# Mutational analysis of a nanobody designed against an archaeal resolvase HTH domain-containing protein

The starting design was a 112-residue nanobody (VHH) modeled on a largely helical surface of a resolvase HTH domain-containing protein from Archaea. All structures and binding effects described here were computed, and none was tested by experiment.

Target sequence, possibly a single domain of the protein: MSGEIIFEKRRRRKRKLMISENKVIFRKRLEHVFELPSDIAEWARKNVDILDWLVFDSPISAALRHPHSVRTLMYLLYARAQGIPIAQIAKRLDIAHEQLYRLERLLAKAGLKDTIYTLLRTKAAKEE

Starting nanobody: EVQLVESGGGLVQAGGSLRLSCVASGIGIDMIFDAWYRQPPGNERDWVATIVGTGAYYADSVKGRFTVSRDNAKNTLYLQMNSLEPEDTATYYCWDFFTKIWGQGTLVTVSS

A model of the two together, with the target as the first chain:
């Protein structure tokens, strides 16, 4: 029953990025809400701690102020974790390839790309 | 099973230094993406520093005063805290992003 009981959450860092079912809620300047396809939302909930750090605390956090950028990051990381080509995920989600590649270049410039991708792929393999 | 155990906390005067340690134990742990957080008394837990790959990243409030590092041979994460201020008083926790495990915490008290 413990869906509303938060004893374990009291010990953890309070996350500023929240994902409930298919909704992503975050506050940087204003509160923002957007939806994800259900498979991407499920993946994002399992990886919310990494996503929260990237959005709020990491060296690329300044580029992640708006819902579009946060959603684009989630799409990029999902595709790279699952081994889905960028062209395929861009078409499925009707988003420009260059938006995904721009965030990938930011991750690379920050020195985060290889480590984050390795971590996410390792977690995905363990779930199968 | 994986455990994270922090140590090195204590009472120190403002301007002083402490080094915190977080020792990881258990089969298969490989500390490659780890962080320090702190929870001031009566407040929520705040991010302090993260080490990922070869990069180290810091909250603005501690930048220049704190240094995070890792000793892979000892499977230990460190936080060197210099120029401590009363506002640094908190319970400090280590966190591993891969296993999603928190340590138990070590209390740091900075008196003026």
């Amino acid at each position: 029953m413990s869906g509303e009981i938060i004893f374990e959450k009291r010990r953890r860092r309070k996350r500023k990025l929240m994902i409930s079912e298919n909704k992503v809620i975050f506050r940087k300047r204003l509160e923002h809400v957007f939806e994800l396809p259900s498979d991407i939302a499920e993946w994002a909930r399992k990886n919310v701690d990494i996503l929260d750090w990237l959005v709020f605390d990491s060296p690329i956090s300044a580029a992640l102020r708006h819902p579009h950028s946060v959603r684009t990051l989630m799409y990029l990381l999902y595709a790279r974790a699952q081994g889905i080509p960028i062209a395929q995920i861009a078409k499925r989600l009707d988003i420009a390839h260059e938006q995904l590649y721009r965030l990938e270049r930011l991750l690379a410039k920050a020195g985060l790309k290889d480590t984050i991708y390795t971590l996410l792929r390792t977690k995905a393999a363990k779930e199968e | 099973e994986v455990q994270l155990v922090e140590s090195g906390g204590g009472l120190v005067q403002a301007g002083g230094s402490l080094r915190l340690s977080c020792v990881a134990s258990g089969i298969g742990i490989d500390m490659i993406f780890d962080a320090w957080y702190r929870q001031p008394p009566g407040n929520e837990r705040d991010w302090v520093a993260t080490i990922v790959g070869t990069g180290a990243y810091y909250a603005d409030s501690v930048k220049g005063r704190f240094t995070v590092s890792r000793d892979n041979a000892k499977n230990t994460l460190y936080l060197q805290m210099n120029s401590l201020e009363p506002e640094d008083t908190a319970t400090y926790y280590c966190w591993d992003f891969f296993t999603k495990i928190w340590g138990q915490g070590t209390l740091v008290t900075v008196s003026s």

Residues were numbered sequentially along each chain, not by an antibody scheme. The interface centered on target Trp53, which was surrounded by nanobody Phe33 (CDR1), Trp47 (framework), Thr50 and Tyr57 (CDR2), and Phe97 (CDR3). CDR2 also reached target Leu112 and Thr115, while CDR3 spanned target Asp49 and Lys123. Each candidate was made by mutating the current lead, the best nanobody up to that point.

## Serine in place of Lys100

Lys100 in CDR3 hydrogen-bonded to the backbone of target Lys46 and lay near target Lys123. With serine, predicted binding was greatly improved, and this candidate became the current lead. Ser100 only grazed target Asp49 and Lys123, suggesting that removing a long, positive side chain from beside another lysine outweighed the lost bond.

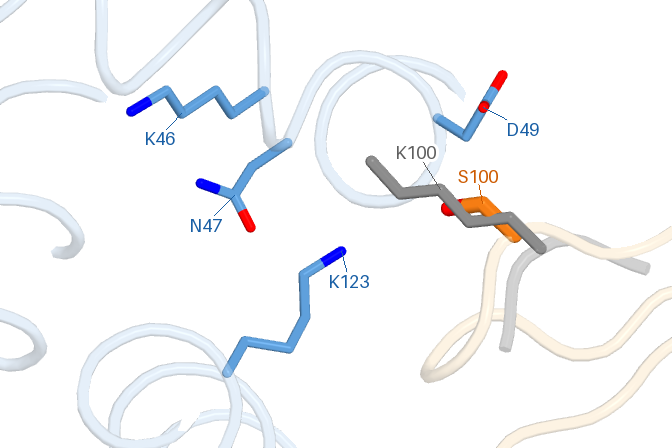
Serine (orange) in place of Lys100 (gray), with target Lys46, Asn47, Asp49 and Lys123 (blue). Dashes in these pictures mark polar contacts in a single prediction; the description keeps to bonds found in a majority of the models.

## Threonine in place of Val52 and asparagine in place of Phe97

Val52 in CDR2 contacted target Trp53, Leu112 and Thr115, and Phe97 lay against target Asp49, Ile50 and Trp53. The pair of mutations was predicted to be severely damaging and was discarded. No reliable binding arrangement emerged. Both added polarity at largely hydrophobic contacts, a plausible cause, but their effects could not be separated.

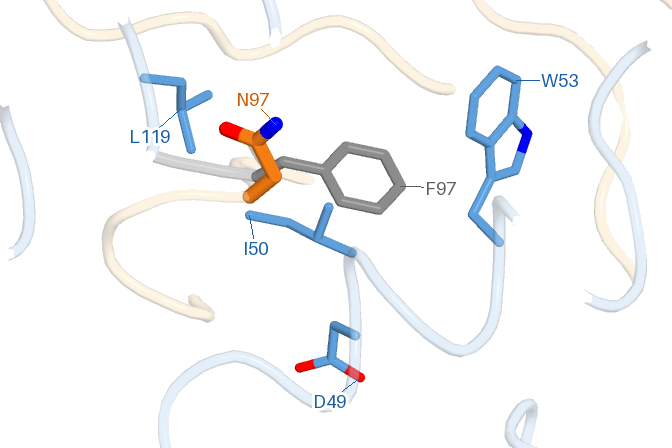
Asparagine in place of Phe97, overlaid on the earlier pose, with target Asp49, Ile50, Trp53 and Leu119.

## Tyrosine in place of Phe97

This mutation added a hydroxyl to the ring facing target Asp49, Ile50 and Trp53. Predicted binding was essentially unchanged, and the current lead kept phenylalanine. Tyr97 touched the same residues, so the shared aromatic ring probably supplied what mattered.

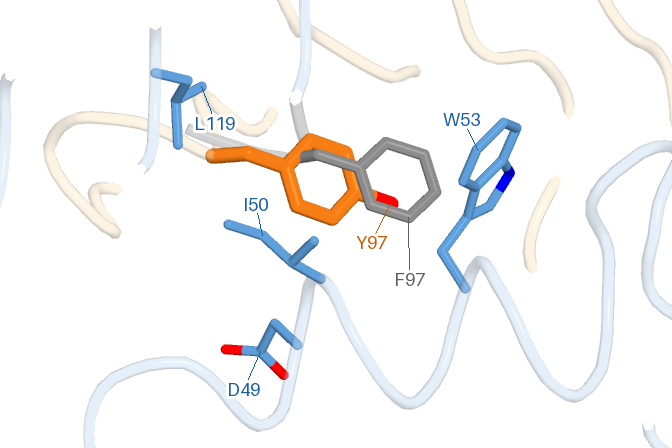
Tyrosine in place of Phe97, with target Asp49, Ile50, Trp53 and Leu119.

## Aspartate in place of Phe33

Phe33 sat against target Trp53, Ile116 and Leu119. The aspartate candidate ranked far lower than the current lead and could not be placed on the target with confidence. Burying a carboxylate among these hydrophobic side chains would probably cost it its hydration without providing a charged partner.

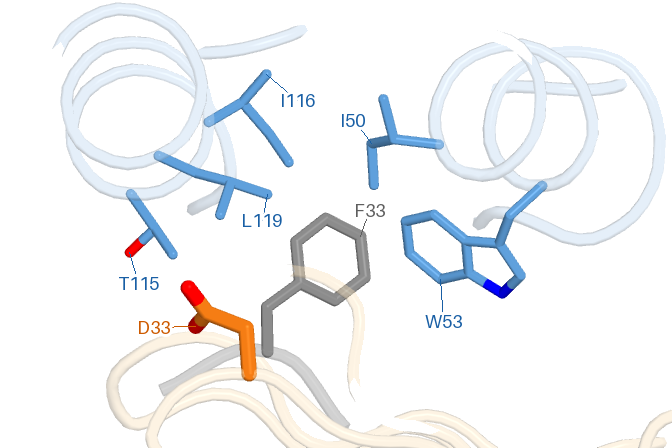
Aspartate in place of Phe33, with target Ile50, Trp53, Ile116 and Leu119.

## Lysine in place of Gly55 and asparagine in place of Thr99

Neither Gly55 in CDR2 nor Thr99 in CDR3 touched the target consistently. Together the mutations were predicted to be advantageous, and both were carried forward. The nanobody shifted, and Lys55 met target Gly111 in a loop, while Asn99 made no persistent contact. The added packing may have helped, but neither mutation was examined alone.

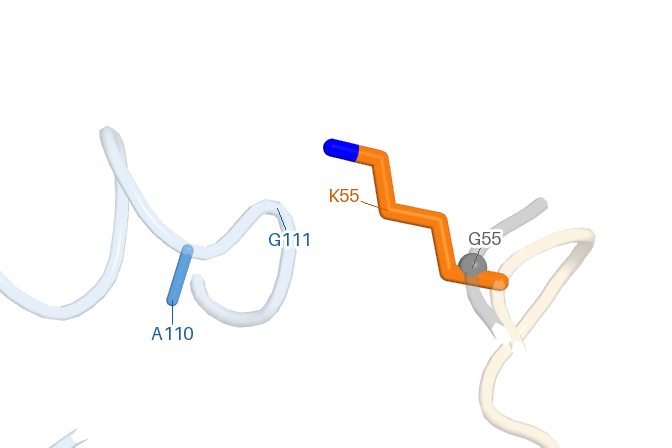
Lysine in place of Gly55, with target Ala110 and Gly111.

## Serine in place of Gly53 and tryptophan in place of Phe97

Nanobody Gly53 in CDR2 brushed target Thr115, and Phe97 covered target Asp49, Ile50 and Trp53. Predicted binding was reduced, and neither mutation was kept. Ser53 remained marginal, while Trp97 contacted target Ile50, Leu119, Leu120 and Lys123, with a backbone hydrogen bond to the last. In the shifted complex, both position 97 and Val52 lost target Trp53, which the new contacts apparently did not offset.

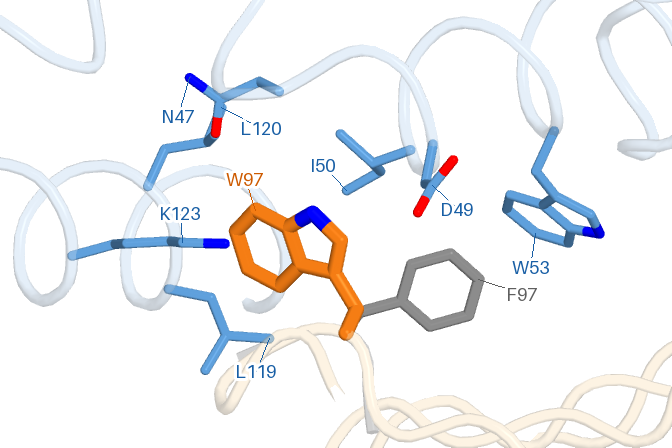
Tryptophan in place of Phe97, with target Asp49, Ile50, Trp53, Leu119, Leu120 and Lys123.

## Tryptophan in place of Phe33 and glutamine in place of Ser100

In the current lead, Phe33 touched target Ile50, Trp53, Ile116 and Leu119, and Ser100 hydrogen-bonded to target Lys123. The combination was computed to be strongly unfavorable. Trp33 kept the same partners and Gln100 bonded to the backbone of target Lys46, but the nanobody moved and Val52 parted from target Trp53. Extra bulk at either position may have been responsible.

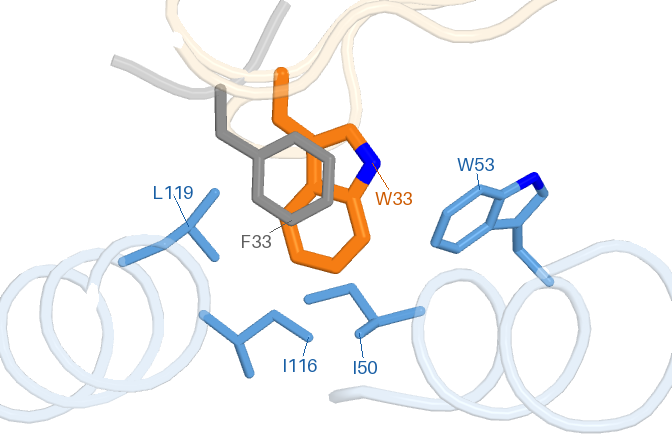
Tryptophan in place of Phe33, with target Ile50, Trp53, Ile116 and Leu119.

## Asparagine in place of Thr50

Thr50 both rested against target Trp53 and hydrogen-bonded to it. The asparagine candidate was predicted to bind far more weakly, and its position on the target was uncertain. Although asparagine can form hydrogen bonds, it probably could not reproduce the compact fit of threonine's hydroxyl and methyl groups.

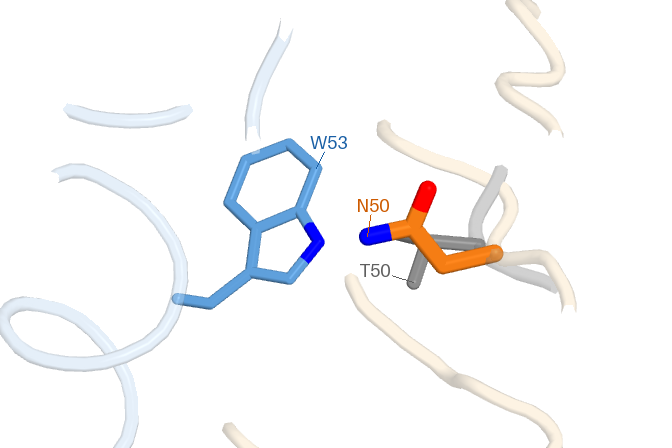
Asparagine in place of Thr50, with target Trp53.

## Methionine in place of Tyr57

Tyr57 lay against target Trp53, Pro59 and Leu112 and hydrogen-bonded to the backbone of target Ala110. This candidate ranked lower than the current lead. Met57 retained the packing partners in a shifted complex but lacked the bond, suggesting that the hydroxyl, and perhaps the rigid ring, contributed.

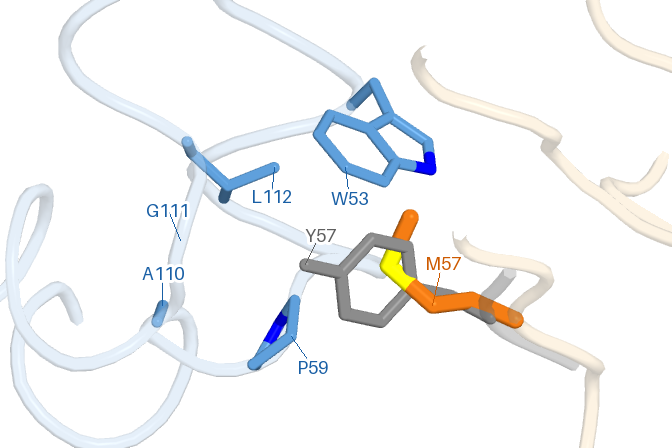
Methionine in place of Tyr57, with target Trp53, Pro59, Ala110 and Leu112.

## Glutamine in place of Phe33

Glutamine replaced the ring that contacted target Ile50, Trp53, Ile116 and Leu119. Predicted binding was sharply reduced, and no dependable model of the complex resulted. Together with the aspartate result, this suggested that the patch disfavored polar side chains, charged or not.

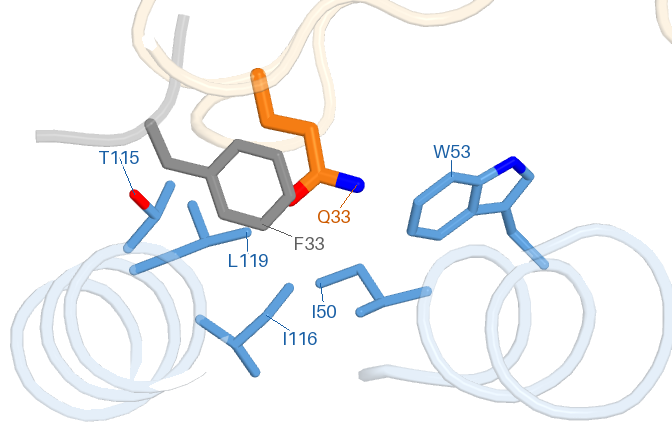
Glutamine in place of Phe33, with target Ile50, Trp53, Ile116 and Leu119.

## Tyrosine in place of Ser100

Ser100 formed a hydrogen bond with target Lys123. Tyrosine here was predicted to be damaging. It leaned on target Lys123 and bonded to the backbone of target Lys46, while the nanobody shifted and Val52 lost target Trp53. Lysine and glutamine had reached the same backbone in lower-ranking designs, so small size seemed more valuable than that bond.

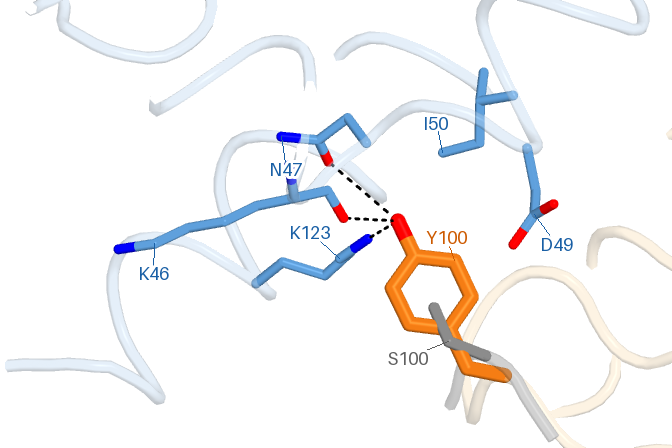
Tyrosine in place of Ser100, with target Lys46, Asp49 and Lys123.

## Tyrosine in place of Gly53

Nanobody Gly53 made only glancing contact with target Thr115. The mutation was computed to be unfavorable. Tyr53 packed against that threonine, and the repositioned nanobody brought its Glu44 onto target Lys14. However, Val52 lost target Trp53 and Leu112, and Tyr57 lost its bond to target Ala110. Accommodating the ring probably displaced these more useful contacts.

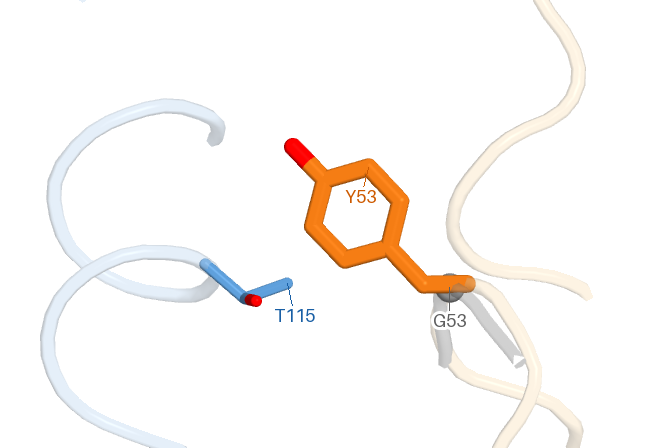
Tyrosine in place of Gly53, with target Thr115 and the earlier nanobody overlaid on the new pose.

## Histidine in place of Thr50 and isoleucine in place of Lys55

Thr50 packed and hydrogen-bonded with target Trp53, and Lys55 touched target Gly111. The candidate ranked far lower, with no well-defined binding mode. Losing Thr50 was a plausible cause, given the asparagine result, although Ile55 may also have contributed.

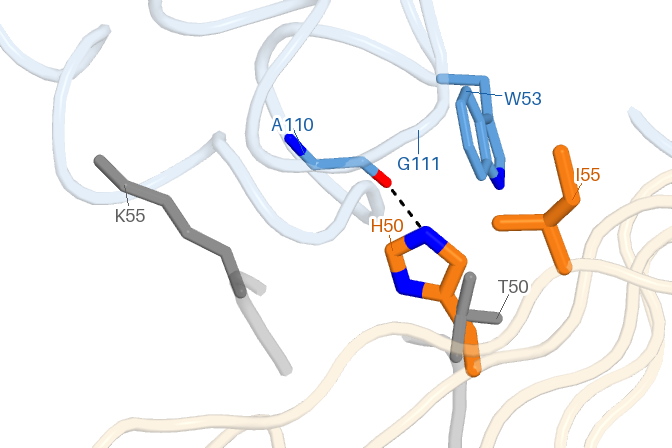
Histidine in place of Thr50 and isoleucine in place of Lys55, with target Trp53, Ala110 and Gly111.

## Methionine in place of Phe33

Phe33 occupied the patch formed by target Ile50, Trp53, Ile116 and Leu119. The methionine candidate was predicted to bind more tightly and became the current lead. As the nanobody shifted, Met33 retained target Trp53, Ile116 and Leu119 but not Ile50. The contacts alone did not explain the gain; a flexible hydrophobic chain may have fitted more easily than a rigid ring.

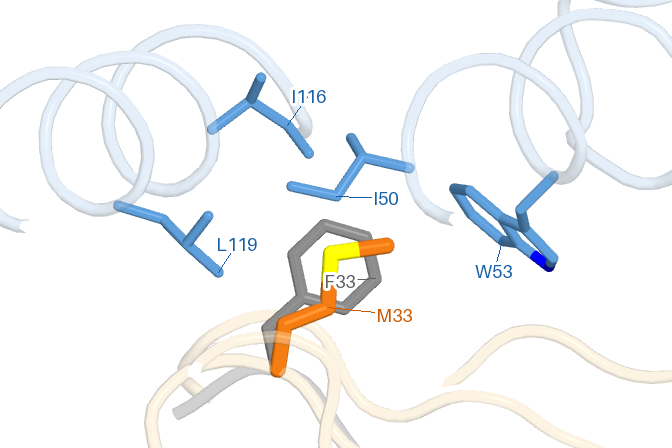
Methionine in place of Phe33, with target Ile50, Trp53, Ile116 and Leu119.

## Tyrosine in place of Phe98

Phe98 in CDR3 lay along a target helix at Thr122, Lys123 and Lys126. Tyrosine was predicted to be tolerated, with no clear gain, and was not adopted. It kept those contacts and added target Leu119, suggesting that either ring served this surface about equally.

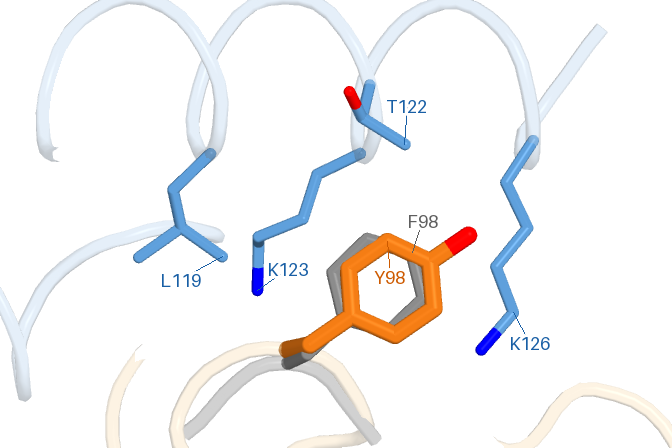
Tyrosine in place of Phe98, with target Leu119, Thr122, Lys123 and Lys126.

## Serine in place of Lys55 and valine in place of Tyr57

Lys55 contacted target Gly111, while Tyr57 engaged target Trp53, Pro59, Leu112 and the Ala110 backbone. Predicted binding was reduced. Ser55 had no stable partner, and Val57 kept only target Trp53 and Pro59. The shorter side chains apparently could not reach the target segment from Ala110 to Leu112, though their separate costs were unresolved.

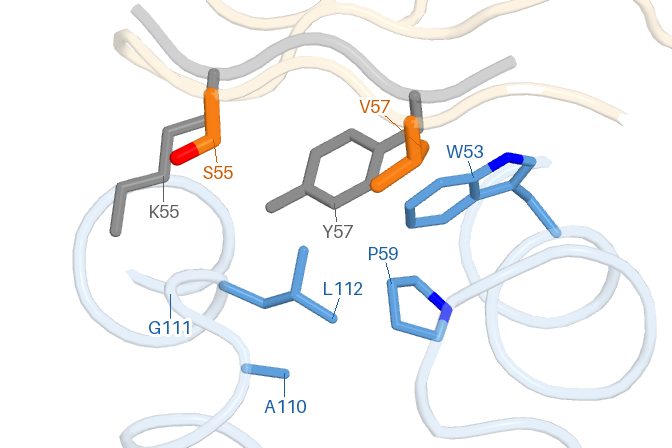
Valine in place of Tyr57 and serine in place of Lys55, with target Trp53, Pro59, Ala110, Gly111 and Leu112.

## Isoleucine in place of Val52

Val52 now nestled among target Trp53, Leu112, Thr115 and Ile116. The isoleucine candidate was predicted to bind more weakly. The nanobody moved, and Ile52 touched only target Trp53 and Thr115, suggesting that the site had little room for an extra carbon.

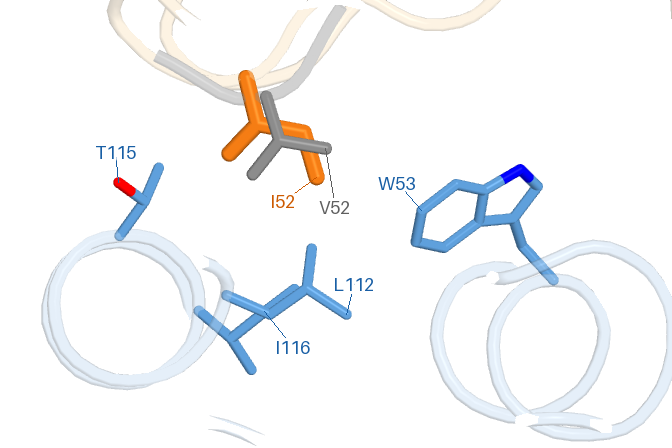
Isoleucine in place of Val52, with target Trp53, Leu112, Thr115 and Ile116.

## Histidine in place of Trp95

Trp95 in CDR3 rested on target Asp49. Histidine was computed to be favorable and was carried forward. His95 preserved the packing and added a hydrogen bond to target Asp49, as did Ser100 in the shifted complex. The smaller, more polar ring probably suited the carboxylate better and allowed the serine to approach.

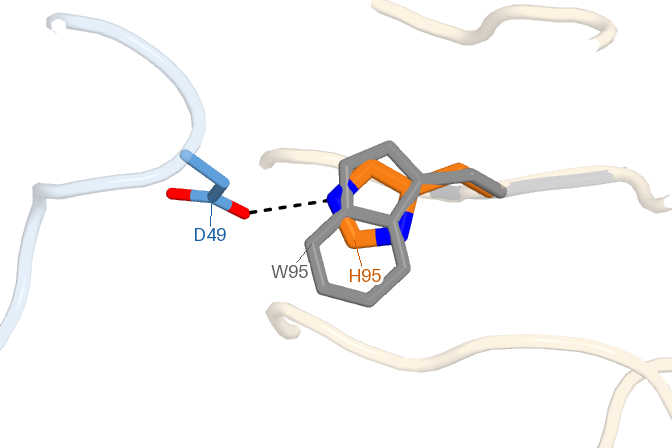
Histidine in place of Trp95, with target Asp49.

## Glutamine in place of Val52

Val52 contacted target Trp53, Leu112 and Thr115. Glutamine was predicted to be severely damaging and was discarded. Gln52 scarcely reached target Thr115, and as the nanobody moved, Ile32 lost target Leu119 and Ser100 lost its bond to target Asp49. A longer, polar chain probably fitted this snug hydrophobic site poorly.

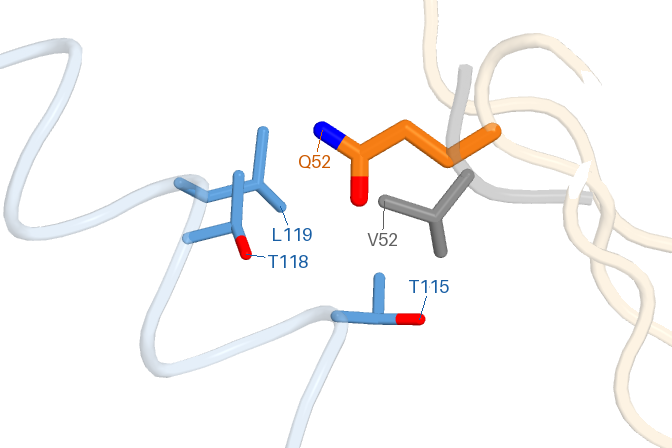
Glutamine in place of Val52, with target Thr115, Thr118 and Leu119 and the earlier nanobody overlaid on the new pose.

## The final design and the target's preferences

The best design carried methionine in place of Phe33, lysine in place of Gly55, histidine in place of Trp95, asparagine in place of Thr99 and serine in place of Lys100. It ranked far higher than the starting design, and its interface was modeled with confidence.

Final nanobody: EVQLVESGGGLVQAGGSLRLSCVASGIGIDMIMDAWYRQPPGNERDWVATIVGTKAYYADSVKGRFTVSRDNAKNTLYLQMNSLEPEDTATYYCHDFFNSIWGQGTLVTVSS

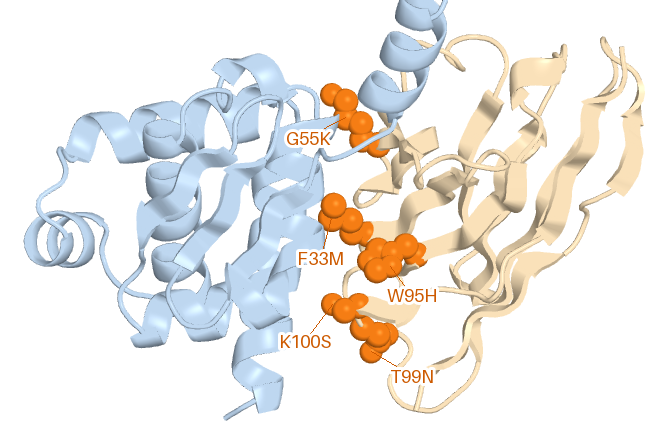
The final complex, with the target in pale blue, the nanobody in pale orange and side chains that differ from the start as orange spheres.

The predictions favored a closely fitted, mostly hydrophobic enclosure for target Trp53 and its neighbors. On the nanobody, this meant flexible, nonpolar Met33, compact Val52, hydrogen-bonding Thr50, and Tyr57 reaching the backbone of target Ala110. Trp47 also lined the enclosure but was never varied. Phenylalanine or tyrosine served at nanobody positions 97 and 98. Near target Asp49 and Lys123, the predictions favored modestly sized hydrogen-bonding residues, namely His95 and Ser100. Nanobody Lys55 and Asn99 were supported only as a pair.

The predictions disfavored polar side chains at nanobody position 33, larger ones at 52, 53 and 100, and the tested replacements of Thr50 and Tyr57. Positive charge beside target Lys123 was also a likely liability. New contacts elsewhere did not compensate in any candidate that drew Val52 away from target Trp53.